# Mutating a nanobody against a NigD-like protein

The surface this nanobody covered on the NigD-like protein of Alistipes senegalensis was mostly beta strand, with a tyrosine-bearing loop beside it. Aromatic and aliphatic side chains offered places to pack, while serine, threonine and exposed backbone offered hydrogen bonds. Every structure and binding verdict here came from computation, and none from experiment.

The target sequence: MKKIGLFLIAAMTVFAFTSCNDSDNDYYTGSTLITVVPVENSNYYFRQDNGKTVYPSINLVSGYEIPKEEQRAIIYYSLLDSQQEGYDHNIKLFGIENILTKNVVLVDSQNELDEIGDDPIDVNRVWVGDGYINIIFEFPFNPTSKPHYINVIQNNIDKSTPNQKDYITLELRHNAYGDTKGYSYQGIAAFNINDIINSSYKGIYLRVKNTSGNIIFQKIELEEGYK

The starting nanobody: QVQLQESGGGLVQPGGSLRLSCAASGRTSGTKAASWFRQAPGKEREFVATANIRYGTTFYADSVQGRFTVSRDNAKNTVYLQMNSLKPEDTAVYYCAILISDDDMTGTQYWGQGTQVTVSS

Residues are numbered sequentially along each chain, without an antibody numbering scheme. At the start, the binder's CDR2 loop set Y55 against target T32, L33, I74, W127 and I188. In CDR3, M105 lay against target Q48, V54, Y77 and H89, while framework residues covered target Y27 and Y28. Each step mutated the parent sequence, meaning the best design up to that point.

Step 1. Q to R at position 109, in CDR3, ranked lower than the parent sequence. The glutamine had only grazed target Y28 and T29, and the arginine variant could not be placed with confidence. Such light contacts did not explain the drop.

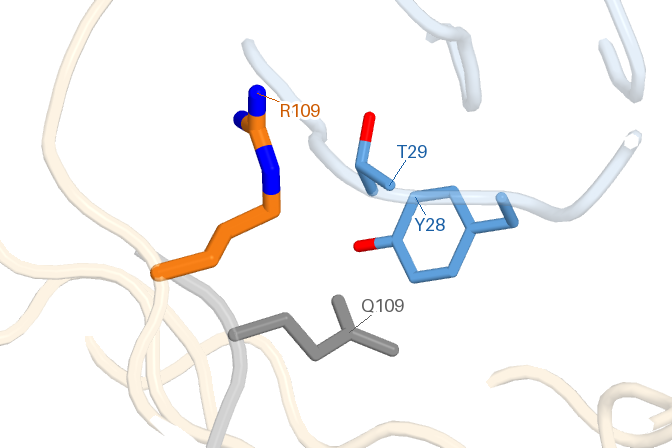
Q to R at binder position 109, with the old side chain gray, the new one orange, and target Y28 and T29 blue. Only one of the repeated predictions is pictured each time, with dashes for its possible hydrogen bonds; some don't hold up in repeat predictions, and the text doesn't count them.

Step 2. S to Y at position 35, in CDR1, made binding less likely, by the model. The serine had formed a hydrogen bond to target Y28, and no reliable pose emerged for the variant. A bulky ring probably could not fit where the small hydroxyl had reached its partner.

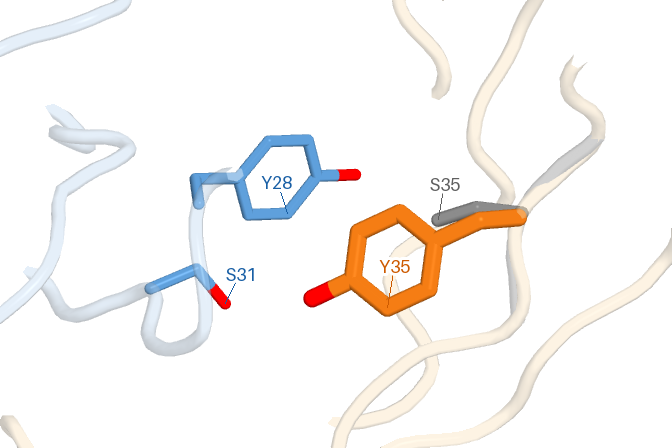
S to Y at position 35, overlaid on the parent's pose, with target Y28 and S31.

Step 3. Y to W at position 55 and Q to W at position 109 together ranked far lower. Besides filling its largely hydrophobic patch, binder Y55 had hydrogen-bonded to the backbone of target L33, whereas Q109 had little contact to lose. Tryptophan is larger than tyrosine and lacks its hydroxyl, but with an uncertain pose and two mutations, neither could be blamed alone.

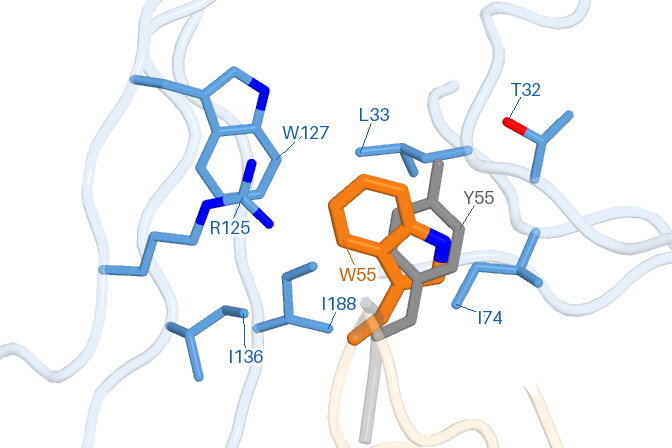
Y to W at position 55, with target residues including L33, I74, W127 and I188.

Step 4. Pairing Y to H at position 55 with F to W at position 59, both in CDR2, left the design far less likely to bind, by the model. Binder F59 had rested on target Y76, and the variant had no dependable placement. Histidine may have covered the Y55 patch poorly, or tryptophan may have crowded its neighbors.

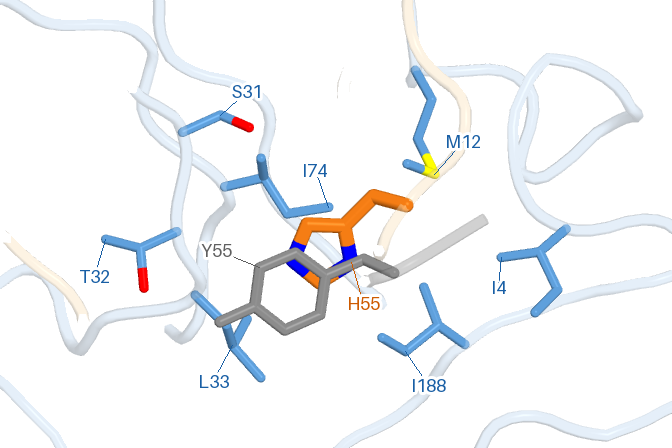
Y to H at position 55, with target residues including T32, L33, I74 and I188.

Step 5. F to D at position 59, combined with G to L at position 107 in CDR3, ranked far lower. The pair replaced the ring against target Y76 with a charge and added bulk where glycine had skimmed target T29. Either could have been disruptive, and the pose was too uncertain to tell.

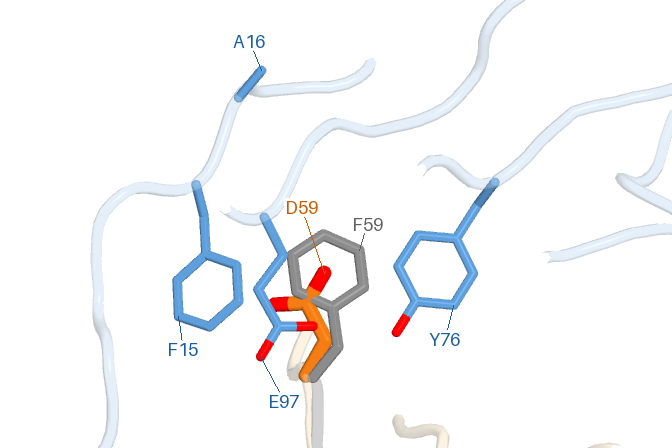
F to D at position 59, overlaid on the parent's pose, with target F15, A16, Y76 and E97.

Step 6. With T to N at position 50, in CDR2, the design ranked far lower. Threonine had both hydrogen-bonded to target Y28 and packed against target Y76. The variant's pose was unresolved, but asparagine, polar and without a methyl group, may have been unable to do both jobs.

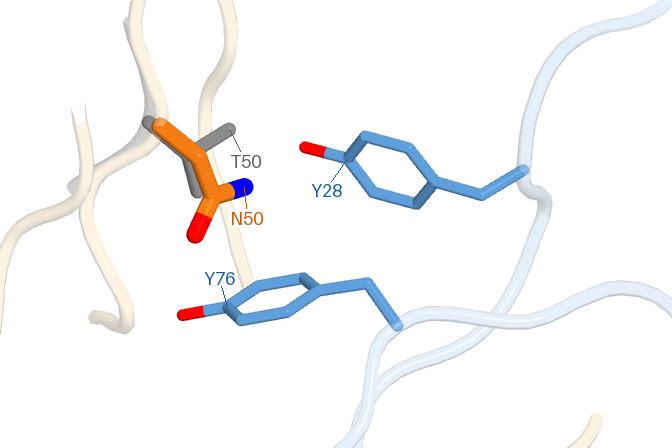
T to N at position 50, overlaid on the parent's pose, with target Y28 and Y76.

Step 7. G to Y at position 107 made binding far less likely, by the model, and gave no trustworthy pose. Since glycine had scarcely touched target T29, its value probably lay in its small size or backbone flexibility.

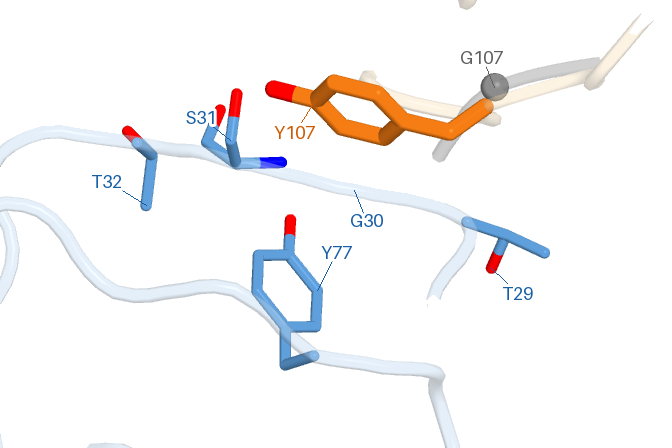
G to Y at position 107, overlaid on the parent's pose, with target T29 through T32 and Y77.

Step 8. F to K at position 59 ranked far lower. A flexible, charged chain replaced the ring that had lain on target Y76, and the binder could not be confidently positioned. This single mutation suggested that the ring's fit mattered, in keeping with steps 4 and 5. The starting design remained the parent sequence.

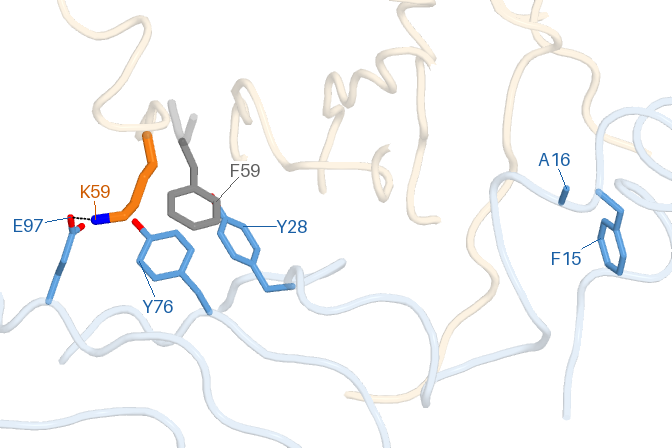
F to K at position 59, with target residues including Y28, Y76 and E97.

Step 9. T to V at position 57, in CDR2, ranked far higher and became the parent sequence. Threonine had touched target I74, while valine met target I188 in a shifted pose. Trading a hydroxyl for a methyl plausibly suited these hydrophobic neighbors, though much else moved. Binder F37 and F47 left target Y27 and Y28 for F17 and F15, binder N52 gained a hydrogen bond to target Y76, and binder T50 lost its bond to target Y28.

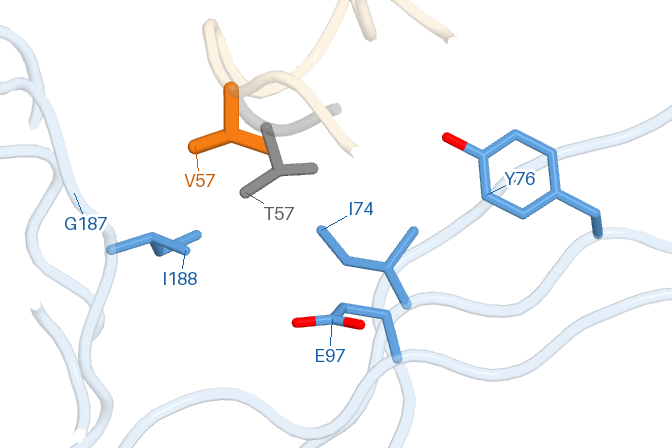
T to V at position 57, with target residues including I74, Y76 and I188.

Step 10. T to I at position 108, in CDR3, ranked far below the new parent sequence. Threonine had made only glancing contact with target T29, and the variant lacked a credible pose. The contacts left so large a fall unexplained.

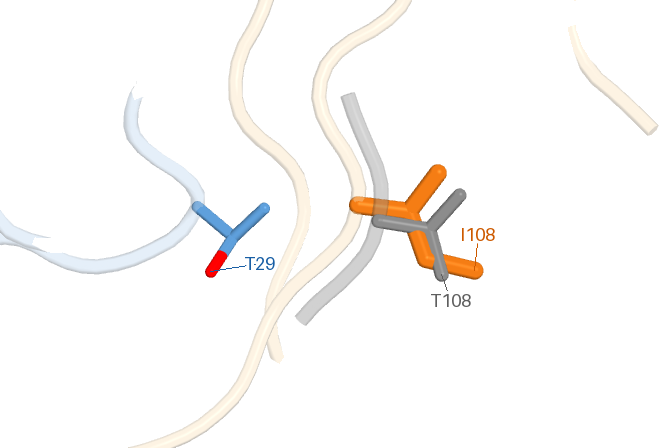
T to I at position 108, with target T29.

Step 11. Y to D at position 55 plus G to S at position 56 made the nanobody far less likely to bind, by the model. In the parent, Y55 filled its patch and hydrogen-bonded to target T32 and the L33 backbone, while the backbone of binder G56 bonded to target Q186. The variant found no convincing placement. Aspartate seemed a poor match for a hydrophobic patch, although serine could also have strained the loop.

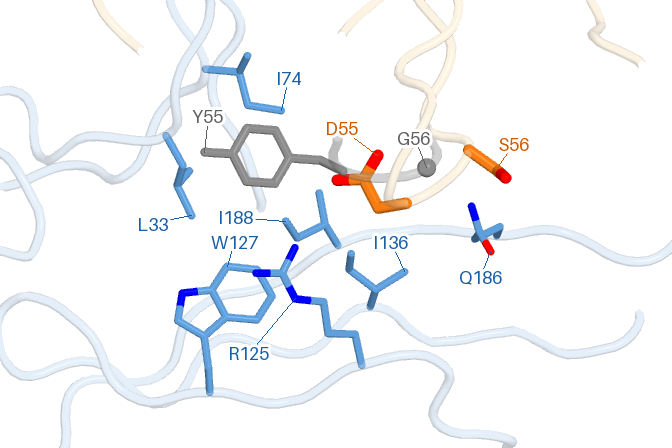
Y to D at position 55 and G to S at position 56, overlaid on the parent's pose, with target residues including L33, W127, Q186 and I188.

Step 12. K to S at position 32, in CDR1, ranked higher and was carried forward alongside V57. Neither side chain kept a consistent contact with the target, although binder M105 picked up packing against target Q48. Any benefit was presumably indirect.

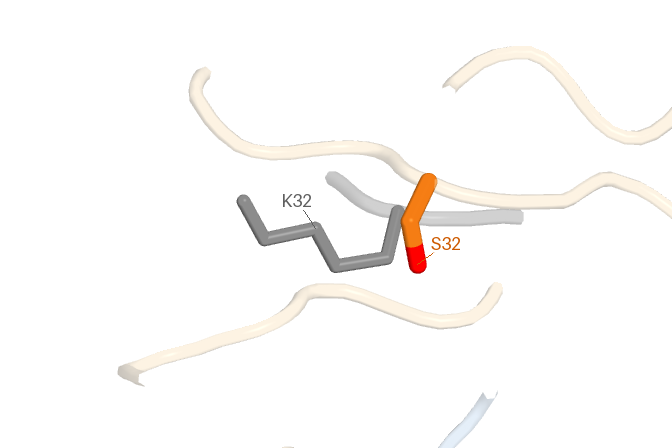
K to S at position 32, with no target residue near enough to draw.

Step 13. After A to T at position 33, in CDR1, the design ranked far lower, so the parent sequence stayed. Alanine had just brushed target Y76, whereas threonine pressed against target G30 and S31, and the pose shifted. Binder F37, V57 and F59 gained contacts with target T29, I74 and G95, respectively. However, binder S35 lost its hydrogen bond to target Y28, and binder F37 and R45 left target F17. The losses may have outweighed the gains.

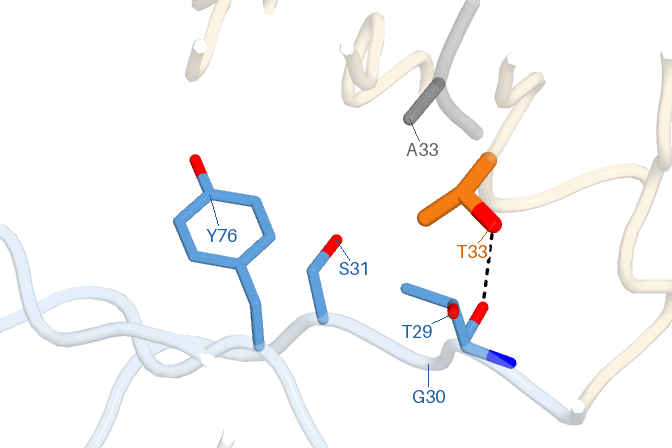
A to T at position 33, with target T29, G30, S31 and Y76.

Step 14. N to D at position 52, in CDR2, ranked lower and was dropped. Asparagine had hydrogen-bonded to target S31 and Y76, but aspartate kept only the Y76 bond, perhaps because its side chain can accept hydrogen bonds but not donate them. Binder R45, T50 and V57 also lost packing contacts.

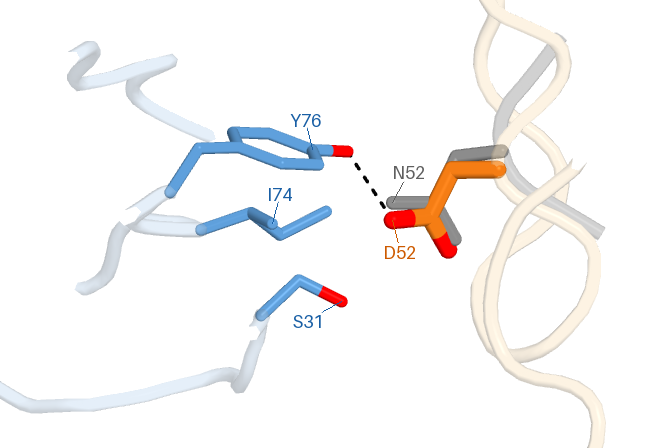
N to D at position 52, with target S31, I74 and Y76.

Step 15. A to T at position 33, together with R to E at position 54 in CDR2, ranked higher, and both were kept. Arginine had hydrogen-bonded to the backbone of target S31, while glutamate formed a salt bridge with target R125. Binder T33 now packed against target G30 and bonded to both the backbone and side chain of S31. As the pose shifted, binder F37 and F47 moved from target F17 and F15 onto F94, and binder S35 lost its bond to target Y28. Comparison with step 13 showed that E54 made the difference when T33 was present, possibly by matching the target's positive charge and freeing S31. E54 was never tried alone.

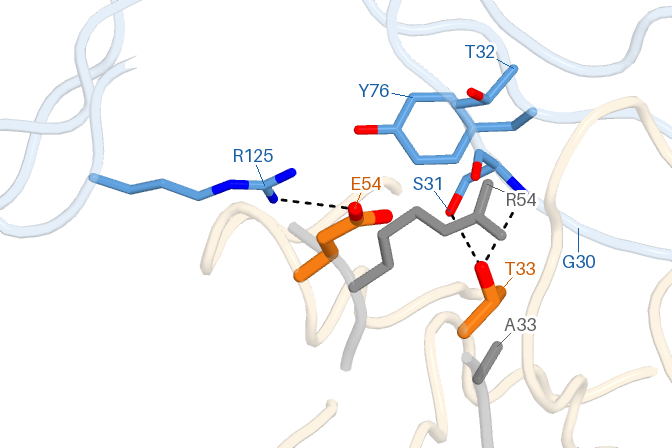
R to E at position 54 and A to T at position 33, with target G30, S31, T32, Y76 and R125.

The design from step 15 was the best overall. Carrying S32, T33, E54 and V57, it ranked far higher than the start, and its interface was predicted with confidence.

The final sequence: QVQLQESGGGLVQPGGSLRLSCAASGRTSGTSTASWFRQAPGKEREFVATANIEYGVTFYADSVQGRFTVSRDNAKNTVYLQMNSLKPEDTAVYYCAILISDDDMTGTQYWGQGTQVTVSS

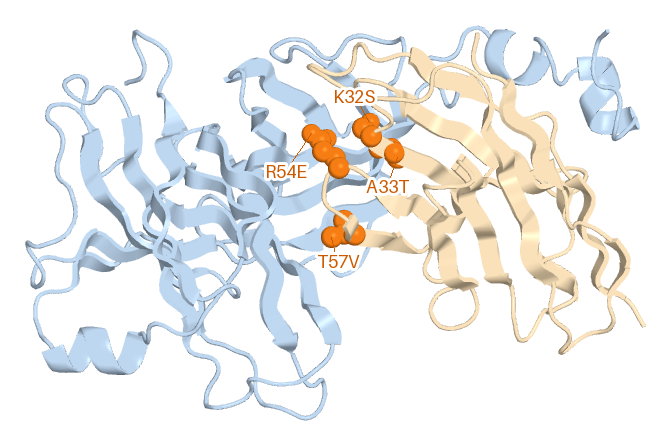
The final complex, with the target pale blue, the binder pale orange, and side chains that differ from the start as orange spheres.

For this target, the predictions favored a CDR2 that fitted hydrophobic side chains to the strands: Y55 on the patch around target L33, W127 and I188, valine at 57 beside target I74, and T50 and F59 against target Y76. On the polar side, they favored a neutral amide at 52 for target S31 and an acid at 54 facing target R125, with threonine at 33 welcome only alongside that acid. Away from the contacts, they preferred serine to lysine at 32.

Other binder residues carried the modelled interface but were never varied. M105 packed around target Y77, D104 paired with target K52, and framework aromatics covered target Y27, T29 and F94. The predictions argued against charge at binder positions 52 and 59, large rings at 35 and 107, asparagine at 50, isoleucine at 108 and arginine at 109. They also favored keeping Y55, although its replacements were only tested alongside other mutations.